Interviewer: The target is an ATP/GTP-binding protein from Actinomycetes, possibly a single domain of it, and the binder is a nanobody. Residues are counted sequentially along each chain.
Target: MAQLARSSFVLPDPVIHASPRPEHLQLVGLPTWLWIDRGMWKPKSVTASVPGVSVTVTAKPALVVWWMGDGGKARCDGPGTPYSVGAAPAASSSDCSYTYSTSSAGQPENAFLVKSAITWTVRWSSGGQTGVLAPLTTTAASAFQVAQAQSLTTAPREV
Starting nanobody: QVQLQESGGGLVQPGGSLRLSCAASGSTIGNDFLGWYRQVPGKERELVATITPDGPTKFADSARGRFTISRGNAKNTVYLQMNNLKPEDTAVYYCWSVRFSRRIYSTWGQGTQVTVSS

Modelled complex:
Amino acid sequence: MAQLARSSFVLPDPVIHASPRPEHLQLVGLPTWLWIDRGMWKPKSVTASVPGVSVTVTAKPALVVWWMGDGGKARCDGPGTPYSVGAAPAASSSDCSYTYSTSSAGQPENAFLVKSAITWTVRWSSGGQTGVLAPLTTTAASAFQVAQAQSLTTAPREV
Amino acid sequence: QVQLQESGGGLVQPGGSLRLSCAASGSTIGNDFLGWYRQVPGKERELVATITPDGPTKFADSARGRFTISRGNAKNTVYLQMNNLKPEDTAVYYCWSVRFSRRIYSTWGQGTQVTVSS
């Protein structure tokens, strides 16, 4: 078993999704659904080997922290649930959402900078011994424009 | 990038002691697995000792009871104390690390010669 760990173990950054979509307006007072790609929400393992020593490290995604750009945060214990067409418009996600109380007017580009960060718990095993390592974090960012619902007087909007 | 440099090797009589040091540069080693290997010409490198980030250690049978491995995180250094040295301990000793971050890297030092003879 010849494992060169450094080239085969890369923790992915989150891929940000939201409803309403990030390129559309979010609305003050209505929940924004937050999620990341589920395909990456799984453990990643690698084994590093040299003669006489084999160490396996497993990183598991544990939570996602969202900084919403308005000073607020959302802490989600999983990747979130994708919005499905036909959900009630005012419904919040069952597991990961954020409701803005202010618009992004006056911010650079009239948008809040949103950051999503996955925290990975990291464990190791070697020769019958086990232990933990410091958690690791991967991040991504997106921009959300947030408007007052009253300023959108003519078009119904998907939530 | 971690770079490793060994020191403390040399010539010693049987029964003597040496302390090897492995200084790391380029980044801290606090979350790394560290170890010492040795190589006799014509043979593969063999494990001598390892130390985990949490502190537990492991030793080859030939080293157990005679050698101690420790880390000085403040000095960014790992040490191998070798006592009661025997001629069969003669080898080039290499420091080794595996660093776990978003990517995983393994690194070897340049080696330091230990010679045990009368």
Every structure and binding effect we discuss is computed by a model, not measured in a laboratory. The first variant puts two mutations on the starting design, Asn31Pro + Thr50Leu. Asn31, in CDR1, rests on target Leu133, and its side chain hydrogen-bonds to the backbone of target Ala134. Thr50, in CDR2, only grazes target Val53. Should this pair be considered a gain-of-binding variant?

Designer: No, predicted binding is neutral, so the starting design remains the reference. Pro31 has no lasting contact with the target, while Leu50 now sits firmly against target Val53. Nearby, the binder's Asp32 picks up Leu133 and its Pro53 picks up Trp124, but Asp54 loses a hydrogen bond to Trp124 and Arg103 loses Val10. Perhaps the added greasy contact offsets the lost polar one; the pair can't be separated.

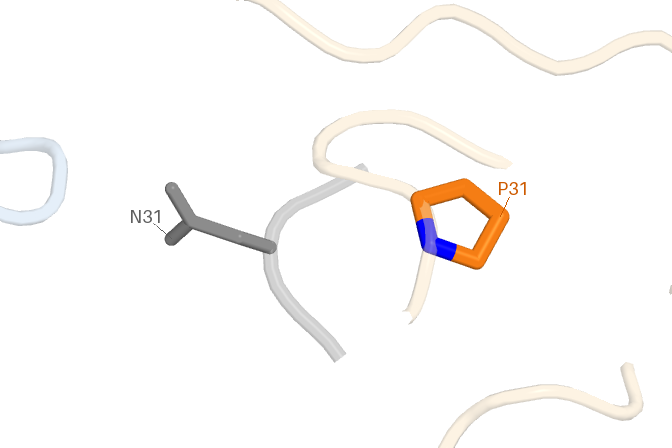
Asn31Pro in close-up, with the old side chain gray and the new one orange; target residues would be blue, but none is close enough to be drawn. Dashes in these pictures mark polar contacts in a single prediction; the text counts only contacts that most of the models share.

Interviewer: Next, Tyr105Pro alone, again on the starting design. Tyr105 is in CDR3 and has no steady contact with the target. Tighter or looser binding after that?

Designer: Looser, by the model's estimate, so the mutation is dropped. The model offers no arrangement of Pro105 that I would trust. Since the tyrosine had no steady contact to lose, the contacts don't explain the result.

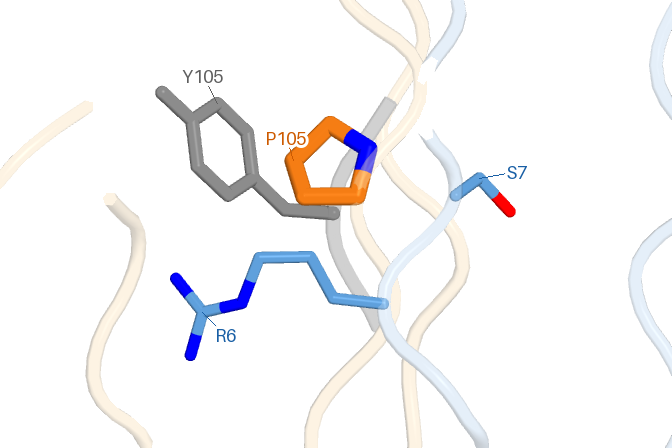
Tyr105Pro in close-up, with target residues Arg6 and Ser7.

Interviewer: The third variant is Phe33His + Arg102Gly. Phe33, in CDR1, lies against target Val55, Trp124 and Leu133. Arg102, in CDR3, forms a salt bridge with target Asp13, hydrogen-bonds through its side chain to the backbone of Leu11, and touches Thr138. Does the pair make the association less stable?

Designer: Yes, it is predicted to become less stable, and neither mutation is kept. The variant's pose is too uncertain to read new contacts from. One likely factor is that glycine has no side chain and so cannot pair with the charge on Asp13, but the histidine came along too, and the blame can't be divided.

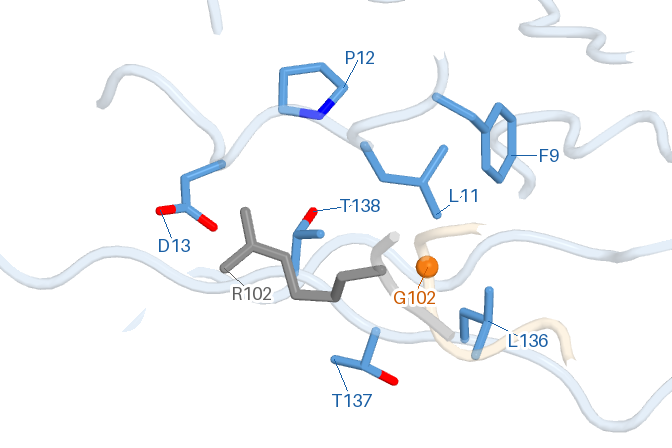
Arg102Gly laid onto the earlier design's pose, with target residues Phe9, Leu11, Asp13 and Thr138 among those drawn.

Interviewer: Now two CDR2 mutations, Asp54Tyr + Pro56Phe. Asp54 contacts target Trp124, hydrogen-bonds to it, and makes another hydrogen bond to the backbone of Val132. Pro56 just brushes target Gln129. If a binder differed from the best design so far only by this pair, how would its affinity compare?

Designer: The model expects lower affinity than the reference, so the starting design still stands. It gives no reliable placement for either new ring. Losing aspartate's negative charge may matter, since that side chain held two hydrogen bonds, but this variant doesn't tell us which mutation does the harm.

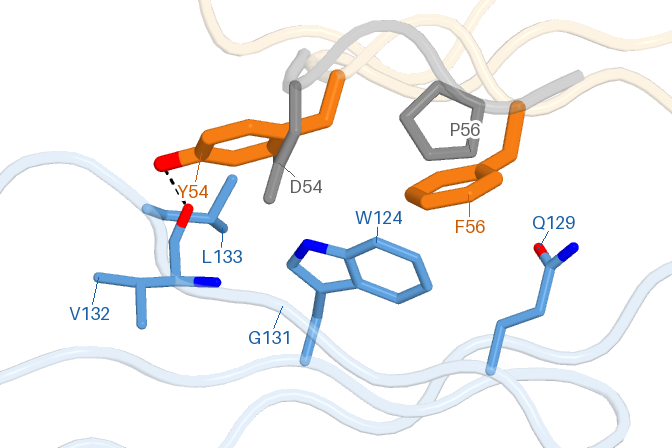
Asp54Tyr + Pro56Phe in close-up, with target residues Trp124, Gln129 and Val132 among those drawn.

Interviewer: Phe33Leu + Pro56Thr comes next, on the same starting design. Phe33 has the three contacts you know, with target Val55, Trp124 and Leu133, and Pro56 has its faint one with Gln129. In which direction does this push binding?

Designer: Nowhere, according to the prediction; it stays put, and the mutations are not carried forward. Leu33 keeps only Trp124, and Thr56 has no steady contact. The whole pose shifts: the binder's Tyr37 and Arg45 gain contacts around target Val50 and Val53, while Asn31 lets go of Leu133, Thr52 lets go of Trp124, and Asp54 loses its hydrogen bond to Trp124. Leucine is smaller than phenylalanine but still hydrophobic, which may be why the change is tolerated.

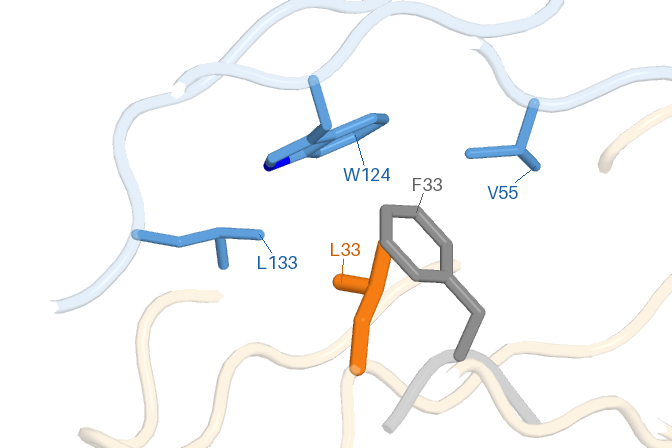
Phe33Leu in close-up, with target residues Val55, Trp124 and Leu133.

Interviewer: Then Pro53Trp + Val98Leu. Pro53, in CDR2, touches target Leu133. Val98, in CDR3, is only marginally in contact with target Ala48. True or false: this variant changes binding very little?

Designer: False; binding is predicted to improve, and by a large margin. Both mutations are carried forward in a new best design. Trp53 now covers target Val55, Trp124 and Leu133, and Leu98 sits against Ala48 and Val55. Phe33 moves from Trp124 to Val53, and the contact of Asn31 with Leu133 and the hydrogen bond from Asp54 to Trp124 disappear. Larger hydrophobic side chains probably suit this greasy surface, though the two contributions aren't separated.

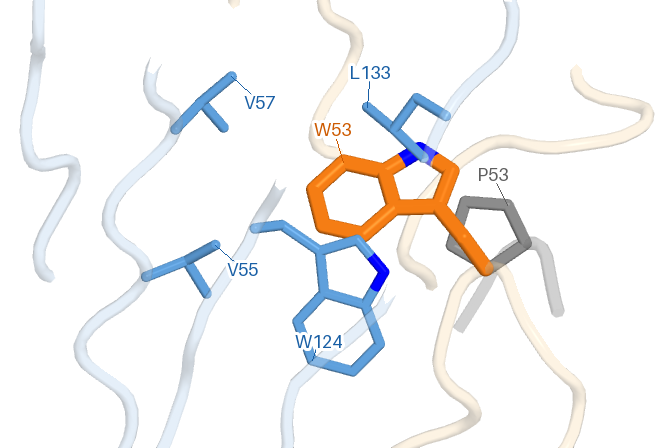
Pro53Trp in close-up, with target residues Val55, Val57, Trp124 and Leu133.

Interviewer: On that new best design, Trp53Phe is tried alone. Trp53 touches target Val55, Trp124 and Leu133. Is this a gain-of-binding variant?

Designer: No, it is predicted to lose binding, so Trp53 stays. Phe53 still reaches Trp124 and Leu133 but not Val55. Elsewhere, Asn31 regains its hydrogen bond to the backbone of Ala134, while Phe100 trades contacts with target Phe9, Val122 and Leu136 for one with Val55. The smaller ring likely covers less of the surface.

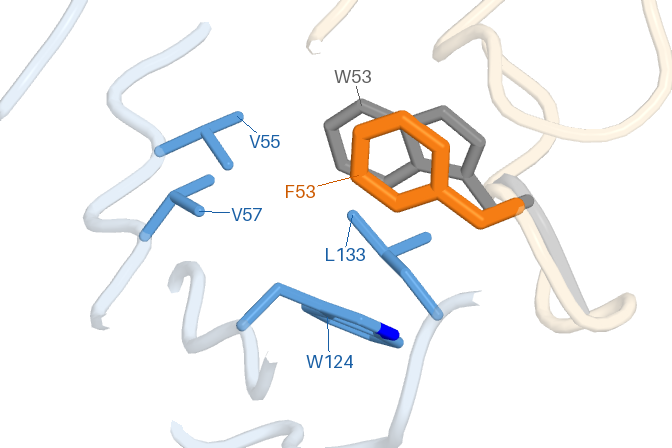
Trp53Phe in close-up, with target residues Val55, Val57, Trp124 and Leu133.

Interviewer: Another single mutation, Asp54Leu. In the best design so far, Asp54 still lies against target Trp124. Tighter or looser?

Designer: Much looser, the model predicts, and the aspartate is retained. No dependable pose comes out for Leu54, so its contacts can't be described. Leucine is about the same size but has neither charge nor polarity, which suggests that this spot favors a polar, acidic side chain.

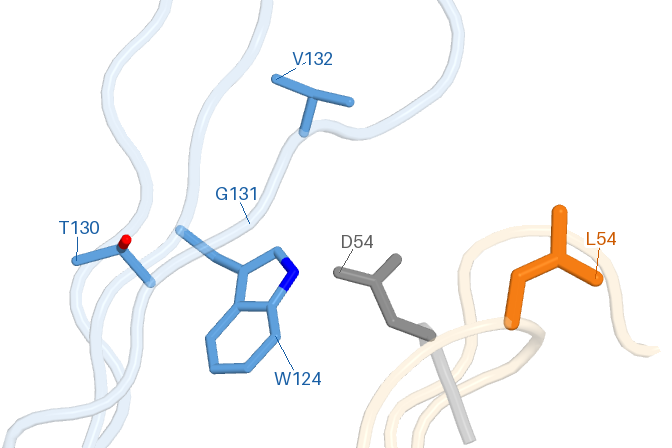
Asp54Leu in close-up, with target residues Trp124, Thr130, Gly131 and Val132.

Interviewer: Phe33Leu returns, this time with Leu98Asn. Phe33 now rests on target Val53 and Val55, and Leu98 on Ala48 and Val55. Does the pair make the association less stable?

Designer: Yes, far less stable in the prediction, and neither mutation is kept. The modelled pose is too doubtful to interpret. Polar asparagine is a poor match for alanine and valine, which makes it a plausible culprit. Phe33Leu was neutral in its earlier pairing, but the background has changed since, so that isn't proof.

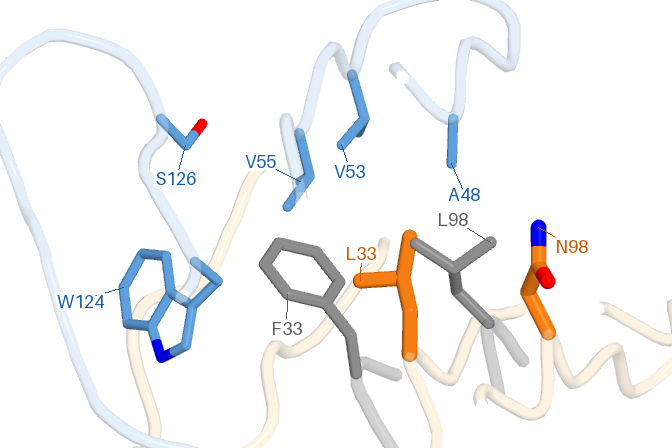
Phe33Leu + Leu98Asn in close-up, with target residues Ala48, Val53, Val55 and Trp124 among those drawn.

Interviewer: Phe100Lys is next, alone. Phe100, in CDR3, touches target Phe9, Val57, Val122, Leu133 and Leu136. How would the affinity of this version compare with that of the best design so far?

Designer: Much lower, on the model's estimate, so Phe100 remains. Lys100 has no position the model is sure of. Its positive charge is probably unwelcome where phenylalanine met five hydrophobic residues.

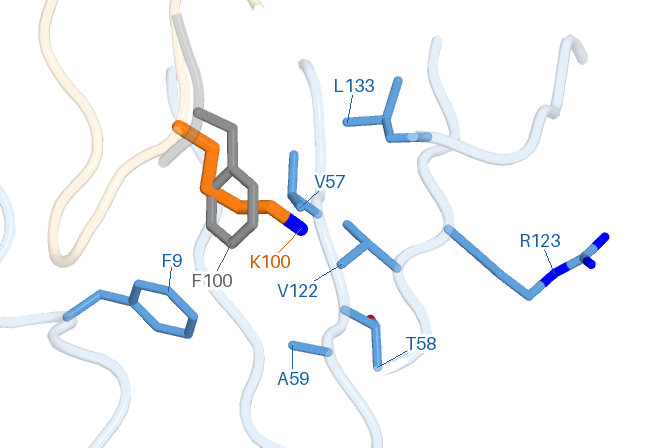
Phe100Lys laid onto the earlier design's pose, with target residues Phe9, Val57, Val122 and Leu133 among those drawn.

Interviewer: Now Pro56Arg, also a single mutation. Pro56 barely meets target Gln129. Which way does this push binding?

Designer: Upward, as predicted, and Arg56 joins the best design so far. It lies along target Trp124 and Gln129, and its side chain hydrogen-bonds to the backbone of Thr130. A long, polar side chain can apparently use a place where proline did little.

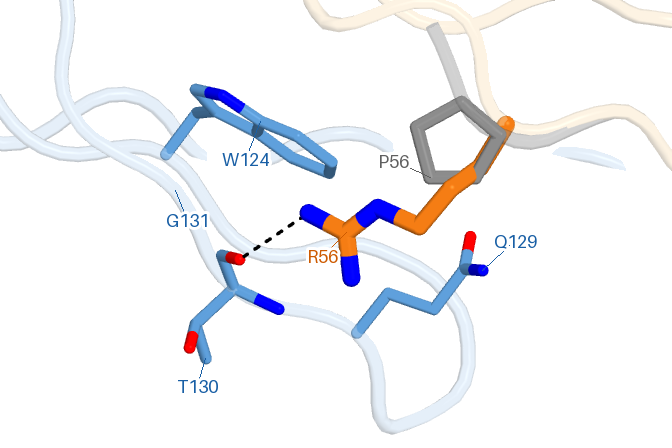
Pro56Arg in close-up, with target residues Trp124, Gln129, Thr130 and Gly131.

Interviewer: With Arg56 in place, the next variant is Trp96Gln + Arg102Leu, both in CDR3. Trp96 covers target Val50 and Val53. Arg102 has its salt bridge with Asp13, its contact with Thr138 and its side-chain hydrogen bond to the backbone of Leu11, plus a hydrogen bond between its own backbone and Leu11's. True or false: binding changes very little?

Designer: False; binding is predicted to deteriorate sharply, and both original residues stay. Gln96 keeps Val50 but not Val53. Leu102 touches target Leu136 and has none of the arginine's former contacts. Arg103 also loses Val10, though Trp108 gains Pro51. Leucine cannot pair with the charge on Asp13, a likely part of the loss, but the two mutations aren't separated.

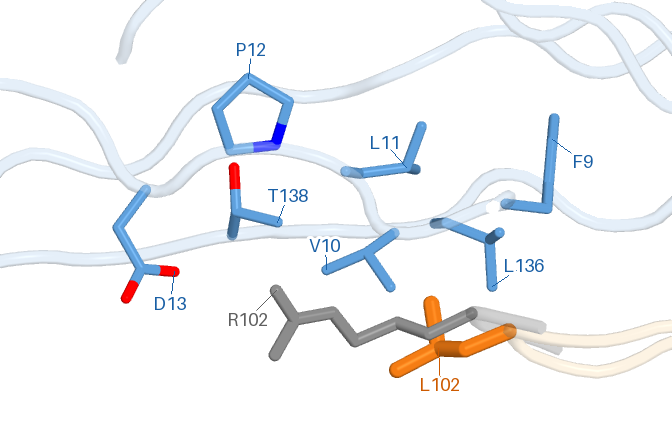
Arg102Leu in close-up, with target residues Leu11, Asp13, Leu136 and Thr138 among those drawn.

Interviewer: Staying in CDR3, Ser101Asn + Ile104Leu. Ser101 only skims target Leu11 and Leu136, while Ile104 sits against Val46 and Ala48. Is this a gain-of-binding variant?

Designer: Yes, it is predicted to gain binding, and both mutations enter the best design so far. Leu104 keeps Val46 and Ala48 and adds Thr47. Asn101 still has only a slight contact, with Leu136. Away from the mutations, the side chain of Lys58 gains a hydrogen bond to the backbone of target Gly127. The broader contact of Leu104 may help, but the pair was tested only together.

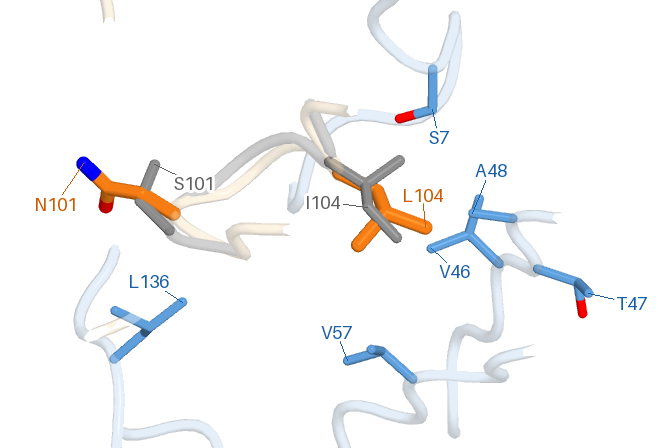
Ser101Asn + Ile104Leu in close-up, with target residues Val46, Thr47, Ala48 and Leu136 among those drawn.

Interviewer: On that updated design, Trp96Ile + Arg102Lys. Trp96 still covers target Val50 and Val53. Arg102 keeps its salt bridge with Asp13 and both hydrogen bonds to Leu11, and touches Val10 and Thr138. Tighter or looser?

Designer: Looser, in the model's view, so neither is adopted. Ile96 keeps only Val50. Lys102 touches Leu136, without the salt bridge or the hydrogen bonds. Leu104 gains Val57, but Phe33 loses Ser126, Leu98 loses Ala48 and Phe100 loses Leu11. Lysine has the same charge as arginine, so charge alone doesn't seem to be enough at 102, though the change at 96 clouds that reading.

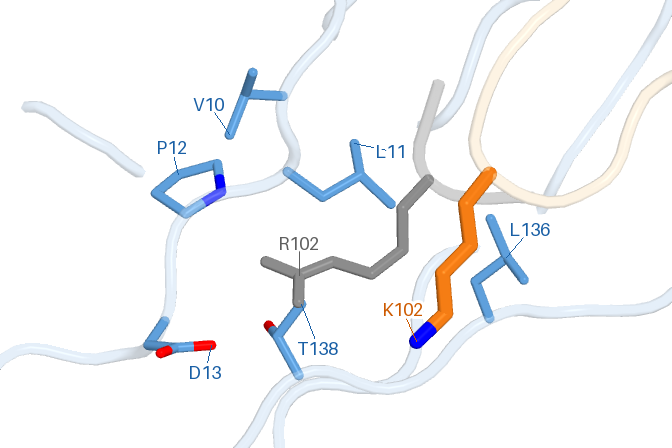
Arg102Lys in close-up, with target residues Val10, Leu11, Asp13 and Thr138 among those drawn.

Interviewer: And Trp53Pro + Leu98Val, which restores the starting residues at both positions. Trp53 touches target Val55, Trp124 and Leu133; Leu98 touches Ala48 and Val55. Does this make the association less stable?

Designer: No, predicted stability is about the same, and the best design so far is unchanged. Pro53 keeps Trp124 and Leu133 but loses Val55, while Val98 keeps both of its contacts. Asn31 regains Leu133, Phe33 swaps Val53 and Ser126 for Trp124, and Phe100 swaps Phe9 for Val46. The contacts don't explain why a pair that once came with a large gain can now be reversed at so little cost; the later mutations may have changed the balance.

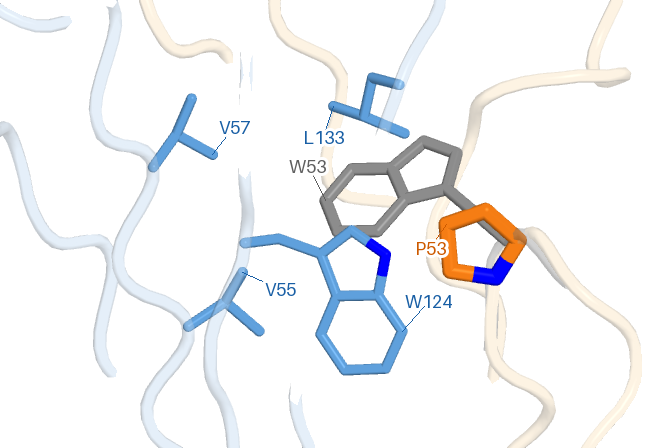
Trp53Pro in close-up, with target residues Val55, Val57, Trp124 and Leu133.

Interviewer: Which design stands at the end?

Designer: The one carrying Pro53Trp + Val98Leu + Pro56Arg + Ser101Asn + Ile104Leu. It is predicted to bind far better than the starting design, with a confidently modelled interface.
Final nanobody: QVQLQESGGGLVQPGGSLRLSCAASGSTIGNDFLGWYRQVPGKERELVATITWDGRTKFADSARGRFTISRGNAKNTVYLQMNNLKPEDTAVYYCWSLRFNRRLYSTWGQGTQVTVSS

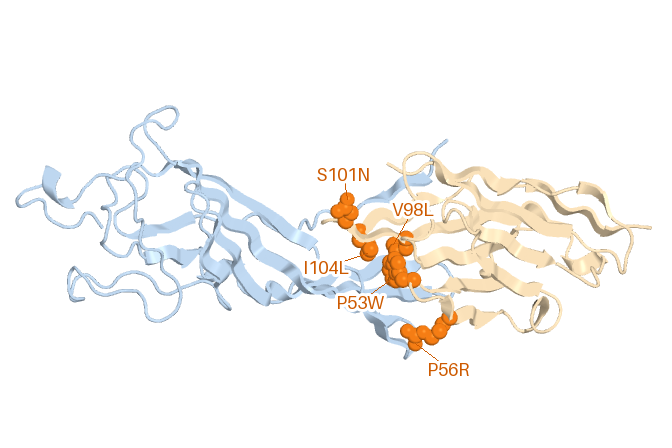
The whole final complex, with the target pale blue, the binder pale orange, and the side chains that differ from the start shown as orange spheres.

Interviewer: So what does this target want from a binder?

Designer: The predictions favor large hydrophobic side chains across the target's greasy strands. Phe100 is the clearest case, since a lysine there is heavily penalized. Trp96 belongs with it: glutamine and isoleucine both gave up Val53, though always alongside a change at 102. Keep 98 hydrophobic, as leucine or valine; asparagine failed, but in company. Leucine looks good at 104, though it arrived with Asn101. Phe33 is the safe choice at its position, with leucine tolerated once. At 53, tryptophan beats phenylalanine directly, yet proline did about as well in the final background when paired with Val98.

Polar groups matter around the edges. Keep Asp54, because leucine alone was very costly there. Arg56 is a gain seen in isolation. Arg102 reaches Asp13 and Leu11, and glycine, leucine and lysine all coincided with weaker predicted binding, though never as lone changes. Avoid proline at 105, even though the contacts don't say why.